The target is ribonuclease P protein component 1 from unclassified Candidatus Bathyarchaeota.

Target sequence, possibly one domain of the protein: MNITPFDITKNEFIGLDVRISKSHNKQLIGMSGRIIDETRNTLMLRQGSKMIRIPKDIVHLNMSIPFGKMIEVDGRSIVARPEDRIKMRVRRW

Starting nanobody, numbered sequentially along the chain: EVQLVESGGGLVQAGGSLRLSCVASGITVSIASLAWYRQPPGNERDWVATIQGDTTLYADSVKGRFTVSRDNAKNTLYLQMNSLEPEDTATYYCWDLDRDIWGQGTLVTVSS

A model of the two together, with the target as the first chain:
């Protein structure tokens, strides 16, 4: 069984540390922050006291996930409301 | 009800300029997170610029040529497009990032 029973699956991205690996704006590449909010089309990143909302479709993200692992995510592939996105991942299992 | 209405598109020669307007109702442009996107014929929508508070970000393909601004008295977002190139031909959309609300678009055609 590959599905995590932990309730934070619903907020899977909130709290994750990320680094932008590709972007339509090259000045964003290398920017890192913690996801503090997610909408259908955007992520809000916090870097210290600074916050910025970024459209998902303009970035690739290296996401730090549990056990010291990193995954690279094409931001276009996660354009969905958080509750719908979480359901979609379960279907893949 | 939130509405965004784009205008100012048209036919322009390469090297020319246009200013697009996005008139908002139901939201306050001065505090909203807003973006310009464009959809070239036969292609997917492509990000142009985002404005949030005092921060404006531009796609590298338009940086230095396009400028986003607000007129808070008219509740309007502008896109000033200079040094237009044929690849800038697209329908341009205004988008509210937080509410996921799009305008109907305004067509810009840049002739060589």
């Amino acid at each position: 069984m590959n599905i995590t029973p932990f309730d934070i699956t619903k907020n899977e991205f909130i709290g994750l540390d990320v680094r932008i690996s590709k972007s339509h704006n090259k000045q964003l590449i290398g920017m890192s922050g913690r996801i503090i909010d997610e909408t259908r089309n955007t992520l809000m990143l916090r870097q210290g006291s600074k916050m910025i909302r970024i459209p998902k479709d303009i970035v690739h993200l290296n996401m730090s996930i549990p056990f010291g692992k990193m995954i690279e995510v094409d931001g276009r592939s996660i354009v969905a409301r958080p509750e719908d996105r979480i359901k979609m991942r379960v279907r893949r299992w | 009800e939130v509405q965004l209405v784009e205008s100012g598109g048209g036919l322009v020669q390469a090297g020319g300029s246009l200013r697009l307007s996005c008139v908002a109702s139901g939201i306050t442009v001065s505090i909203a997170s807003l973006a310009w996107y464009r959809q070239p014929p036969g292609n997917e929508r492509d990000w142009v610029a985002t404005i949030q508070g005092d921060t404006t970000l531009y796609a590298d393909s338009v940086k230095g040529r396009f400028t986003v601004s607000r007129d808070n008295a008219k509740n309007t977002l502008y896109l000033q497009m200079n040094s237009l190139e044929p690849e800038d031909t697209a329908t341009y959309y205004c988008w509210d990032l937080d509410r996921d609300i799009w305008g109907q678009g305004t067509l810009v055609t840049v002739s060589s």

All structures and binding effects described here are predictions, and none has been measured.

## Round 1: positions 31, 55 and 57

The starting nanobody, our first reference, receives Ile31Thr, Thr55Ser and Leu57Asn. By the model, it becomes far less likely to bind. Of the original residues, only Leu57 makes a substantial contact, resting against the target's Leu28. A polar asparagine plausibly suits that hydrophobic partner poorly, but the variant has no reliable pose to inspect.

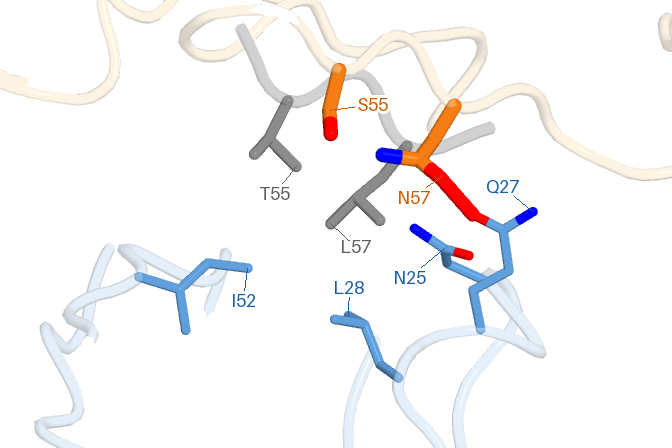
Leu57Asn and Thr55Ser, with old side chains in gray, new ones in orange and target residues, including Leu28 and Ile52, in blue. In every panel, a dashed line is a polar contact in that particular model; the text counts only contacts that most of the models share.

## Round 2: positions 57, 58 and 100

Leu57Ile, Tyr58Ile and Asp100Ser make predicted binding far less likely. In the reference, the binder's Tyr58 backbone hydrogen-bonds to target Asn25, and its Asp100 to target Asn41. Adjacent isoleucines, which branch near the backbone, might disturb the former bond, and serine may be too short for the latter. The new contacts cannot be placed with confidence.

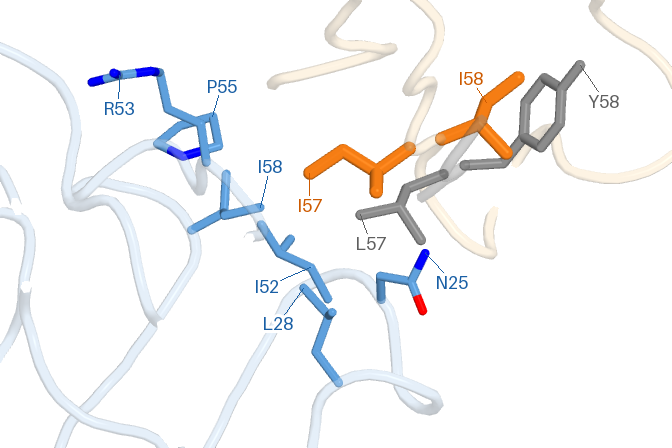
Leu57Ile and Tyr58Ile near the target's Asn25 and Leu28.

## Round 3: positions 52, 57 and 100

With Gln52Gly, Leu57His and Asp100Pro, the model finds binding far less likely and offers no dependable pose. The binder's Gln52 lies against target Arg53 and hydrogen-bonds to its backbone. Glycine removes that side chain, while proline lacks the carboxylate that Asp100 offers target Asn41. Any of the replacements could contribute.

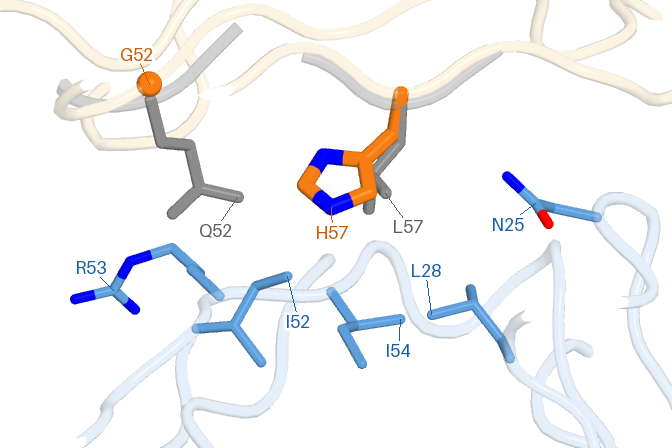
Leu57His and Gln52Gly, laid onto the reference pose, beside target Leu28 and Arg53.

## Round 4: positions 28, 53 and 57

Thr28Ser, Gly53Asp and Leu57Asp leave the nanobody less likely to bind, by the model. Neither Thr28 nor Gly53 of the binder touches the target steadily, so suspicion falls on the charge introduced beside target Leu28. This remains an inference, since the variant's placement is uncertain.

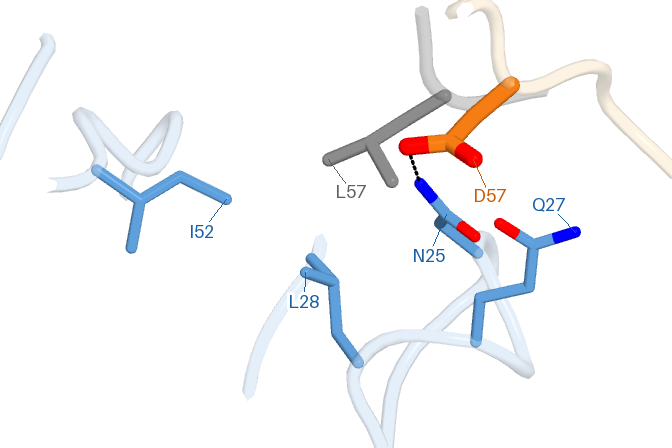
Leu57Asp with the target's Asn25, Gln27 and Leu28.

## Round 5: positions 52, 57 and 97

Next come Gln52Gly, Leu57Asn and Leu97Ala. Binding is predicted to be far less likely, and no convincing complex emerges. The binder's Leu97 normally fits against target Thr42, Arg53 and Pro55. Alanine probably leaves that surface uncovered, while glycine takes further support from the same arginine.

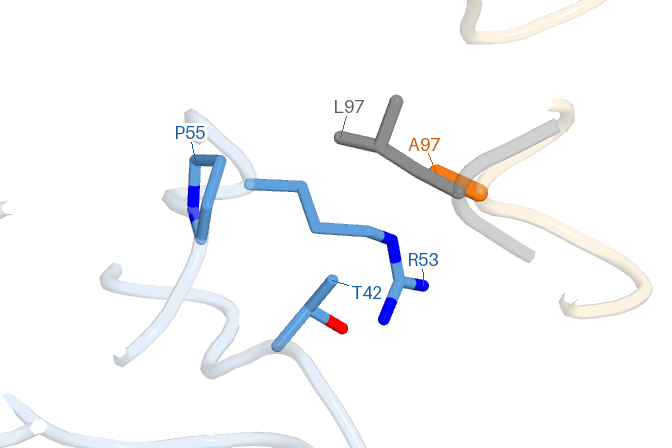
Leu97Ala, laid onto the reference pose, facing target Thr42, Arg53 and Pro55.

## Round 6: position 97

Leu97Met is tried alone, and the design is more likely to bind, by the model. Methionine keeps leucine's target partners, Thr42, Arg53 and Pro55, and the binder's Thr50 now also rests on that proline. An unbranched, flexible hydrophobic chain may follow this surface better than a forked one. This variant becomes the reference.

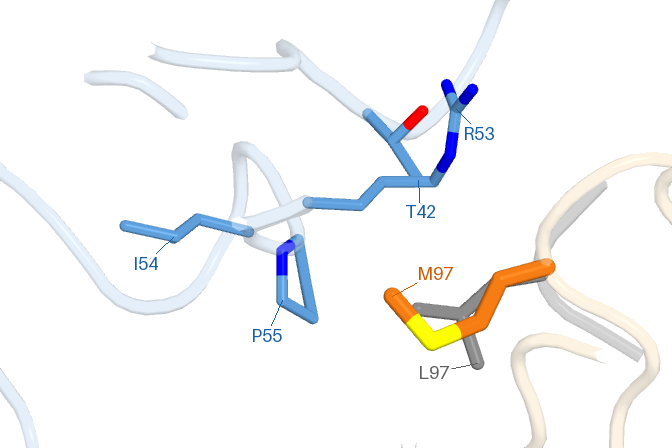
Leu97Met among the target's Thr42, Arg53 and Pro55.

## Round 7: positions 33, 50 and 58

Adding Ser33Gln, Thr50Phe and Tyr58Leu makes modelled binding more likely. The binder's Phe50 reaches target Ile52 as well as Pro55. Its Leu58 preserves the bond to target Asn25, which uses the binder's backbone and needs no tyrosine ring, and Gln33 has no stable contact.

Elsewhere, binder Leu57 gains packing with target Asn25 and binder Asp98 with target Arg53, while Met97 leaves target Thr42. Wider hydrophobic coverage from position 50 is a reasonable explanation, though it is not isolated. All three replacements pass into the new reference.

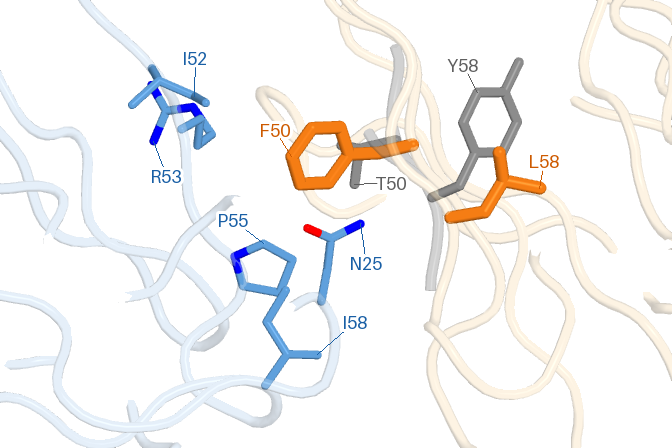
Thr50Phe and Tyr58Leu with target Asn25, Ile52 and Pro55.

## Round 8: positions 50, 55 and 57

The combination of Phe50Thr, Thr55Ser and Leu57His is far less likely to bind, according to the model. It gives up the ring that covers target Ile52 and Pro55, together with the leucine against target Asn25 and Leu28. Lost hydrophobic packing is a plausible cause, although there is no trustworthy pose to confirm it.

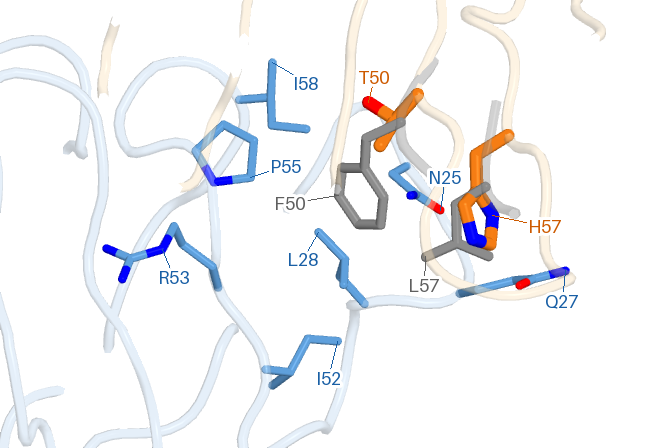
Leu57His and Phe50Thr near target Leu28, Ile52 and Pro55.

## Round 9: positions 50, 52 and 97

Phe50Thr, Gln52Gly and Met97Ala make binding far less likely in the prediction. Between them, the original side chains cover the target's Ile52, Arg53 and Pro55. Shrinking them all probably strips much of the contact from this stretch, and the model cannot settle on a complex.

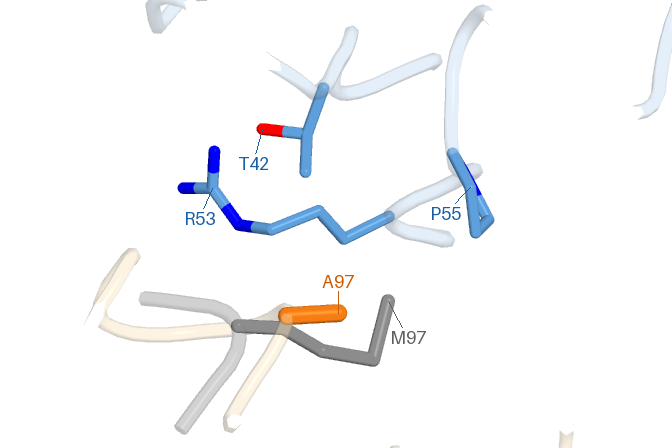
Met97Ala opposite target Thr42, Arg53 and Pro55.

## Round 10: position 52

The only replacement is Gln52Glu, and by the model the design is far less likely to bind. Glutamate still lies against target Arg53 and forms a salt bridge with it, but the hydrogen bond to that residue's backbone disappears. Other contacts rearrange: binder Gln33 and Phe50 meet the arginine, while binder Trp95 loses target Thr42 and Pro55.

Glutamine's amide can donate a hydrogen bond, which a charged glutamate side chain cannot. The backbone bond, and the alignment it supports, appear to matter more here than pairing opposite charges.

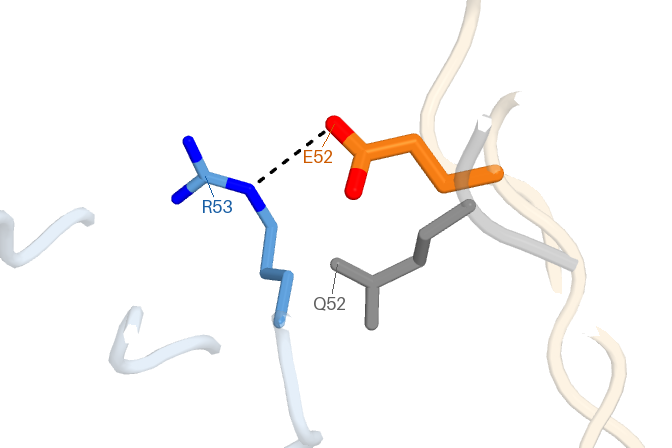
Gln52Glu at target Arg53, with the old binder laid onto the new pose.

## Round 11: positions 58, 97 and 98

After Leu58Lys, Met97Ile and Asp98Glu, the model rates binding far less likely and leaves the pose unresolved. In the reference, binder Met97 and Asp98 both touch target Arg53, the aspartate through a salt bridge. Their replacements keep the chemistry but alter branching or reach, which may spoil the fit. The new lysine could also be responsible.

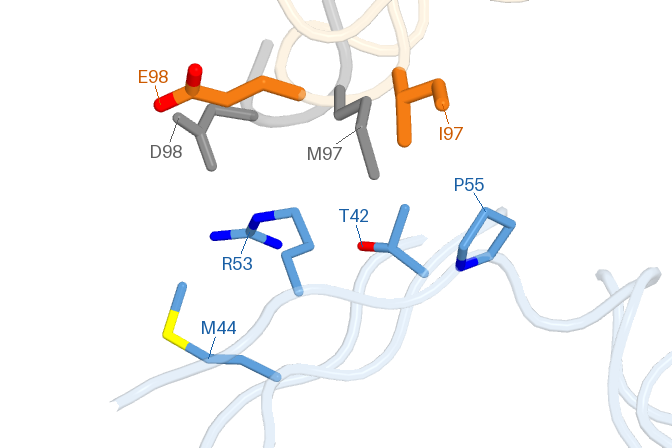
Met97Ile and Asp98Glu beside target Thr42, Met44, Arg53 and Pro55.

## Round 12: positions 52, 57 and 97

Gln52Arg, Leu57Ile and Met97Gln yield a design predicted to be far less likely to bind. Without a credible new pose, we can only reason from the old one. Arginine would bring a like charge toward target Arg53, and glutamine would set a polar group by the nonpolar ring of target Pro55.

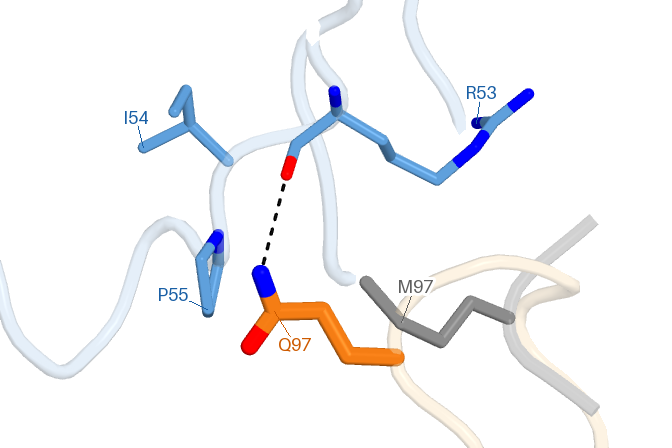
Met97Gln with the target's Arg53, Ile54 and Pro55.

## Round 13: positions 50, 52 and 57

This round combines Phe50Thr, Gln52Asn and Leu57His. The model makes binding far less likely, with no well-defined complex. Asparagine retains an amide but is one carbon shorter than glutamine, so it may miss the backbone of target Arg53. The other replacements probably weaken the neighboring hydrophobic packing.

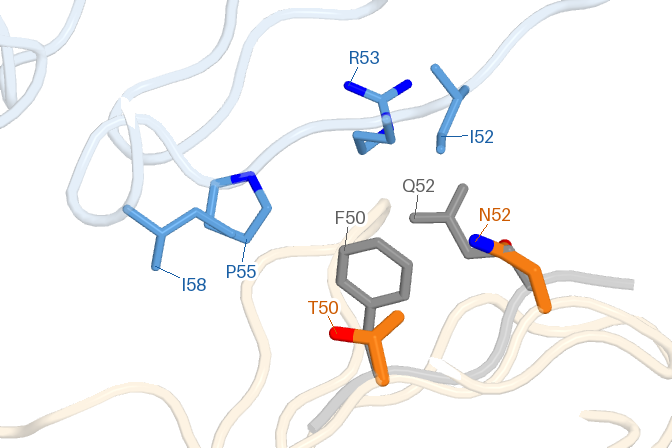
Phe50Thr and Gln52Asn, laid onto the reference pose, near target Ile52, Arg53 and Pro55.

## Round 14: positions 52, 57 and 98

Carrying Gln52Asn, Leu57Asn and Asp98Asn, the nanobody is far less likely to bind, by the model. Its Asn52 only grazes target Ile52, supporting the idea that this amide is too short, and Asn98 gives up the salt bridge to target Arg53.

Binder Asn57 trades target Leu28 for a hydrogen bond to target Gln27. Nearby, the backbone bonds from binder Leu58 and Asp60 to target Asn25 and His24 are lost. New contacts from the binder's Gln33 and Phe50 apparently do not compensate.

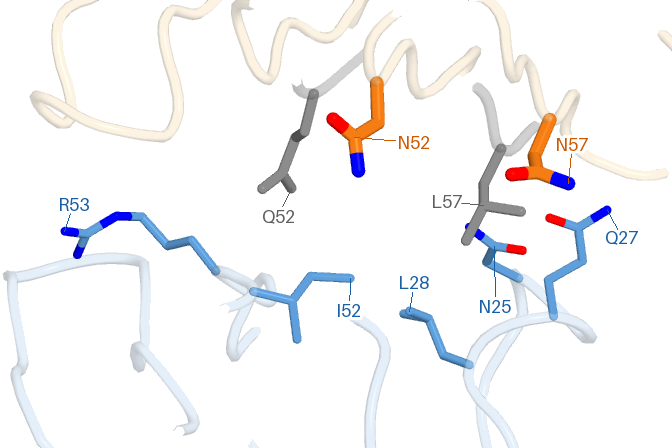
Leu57Asn and Gln52Asn with target Gln27, Leu28, Ile52 and Arg53.

## Round 15: positions 52, 95 and 97

Gln52Val, Trp95Arg and Met97Tyr make computed binding less likely. The nanobody shifts on the target. Its Arg95 hydrogen-bonds to target Asn41 and pairs with target Asp57, while Tyr97 covers the target's Asn41, Thr42 and Pro55.

However, Val52 scarcely reaches target Arg53, and the binder's framework residues Tyr37 and Trp47 lose some packing. The attractive new contacts seem to come at the expense of the wider fit.

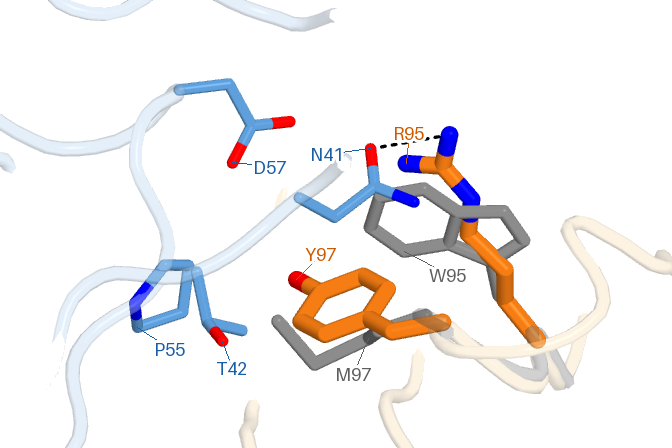
Met97Tyr and Trp95Arg near target Asn41, Thr42, Pro55 and Asp57, with the old binder laid onto the new pose.

## Round 16: positions 50, 95 and 98

With Phe50Leu, Trp95Tyr and Asp98Ser, the design is more likely to bind, by the model. Leu50 keeps target Pro55 but releases target Ile52, which binder Gln52 now touches. Tyr95 covers less of the target than tryptophan but adds a hydrogen bond to its Asn41.

Ser98 stays against target Arg53 without a salt bridge. Binder Met97 leaves that arginine, while binder Gln33 now lies along it and hydrogen-bonds to it. Smaller side chains may let these polar contacts settle, but no single replacement can take the credit. The trio is carried into the new reference.

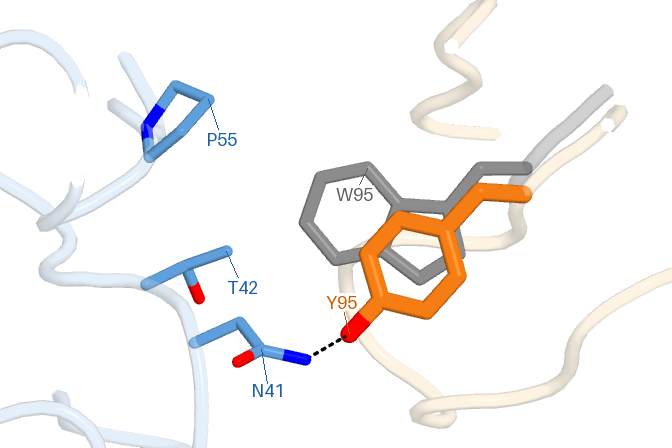
Trp95Tyr beside the target's Asn41, Thr42 and Pro55.

## Round 17: positions 59, 98 and 100

Ala59Val, Ser98Asp and Asp100Asn are predicted to make binding far less likely. In the current reference, binder Asp100 packs and forms a salt bridge with target Arg40, besides bonding to target Asn41. Asparagine keeps only the Asn41 bond.

Asp98 regains its salt bridge to target Arg53, and Val59 presses more fully on target His24. The lost charge at position 100 is the clearest suspect, although these added contacts may carry costs of their own.

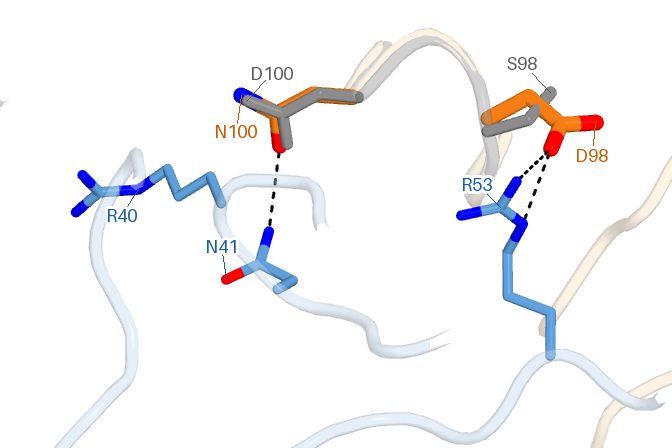
Asp100Asn and Ser98Asp with target Arg40, Asn41 and Arg53.

## Round 18: positions 50, 57 and 97

Leu50Val, Leu57His and Met97Val leave the design far less likely to bind in the model, and its placement is unreliable. Binder Leu50 and Met97 both reach target Pro55. The valines remain hydrophobic but may be too short, while histidine may suit target Leu28 poorly. The reference is retained.

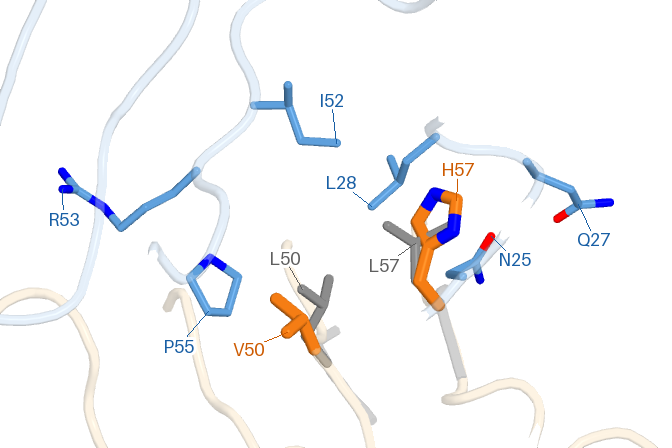
Leu57His and Leu50Val, laid onto the reference pose, near target Leu28 and Pro55.

## What the predictions favor

The best design is that of round 16, predicted to be far more likely to bind than the start and modelled with a confident interface. It carries Ser33Gln, Thr50Leu, Tyr58Leu, Trp95Tyr, Leu97Met and Asp98Ser.

Final sequence: EVQLVESGGGLVQAGGSLRLSCVASGITVSIAQLAWYRQPPGNERDWVALIQGDTTLLADSVKGRFTVSRDNAKNTLYLQMNSLEPEDTATYYCYDMSRDIWGQGTLVTVSS

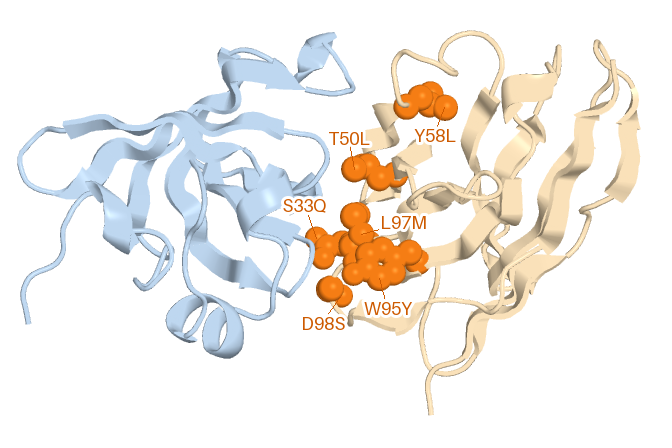
The whole final complex, with the target in pale blue, the binder in pale orange and side chains that differ from the start as orange spheres.

The predictions favor hydrophobic side chains long enough to reach target Pro55: methionine at binder position 97, and leucine or phenylalanine at 50. Around target Arg53, they favor neutral polar partners, above all Gln52 for its bond to the target backbone, accompanied by Gln33 and Ser98. Negative charge seems better placed at binder position 100, facing target Arg40, with Tyr95 helping to hold target Asn41.

Along the target's His24 to Leu28 stretch, the favored binder keeps Leu57, the backbone bond from position 58, and framework residues Trp47 and Asp60. Its Tyr37 also keeps a hydrogen bond to target Asp57.

The predictions argue against charging or shortening binder position 52, shrinking 50 or 97 to small residues, and neutralizing 100. Every variant that replaces Leu57 also fares worse, even with isoleucine. Only Leu97Met and Gln52Glu are tested alone, so the firmest advice is a flexible methionine at 97 and a glutamine, rather than its acid, at 52.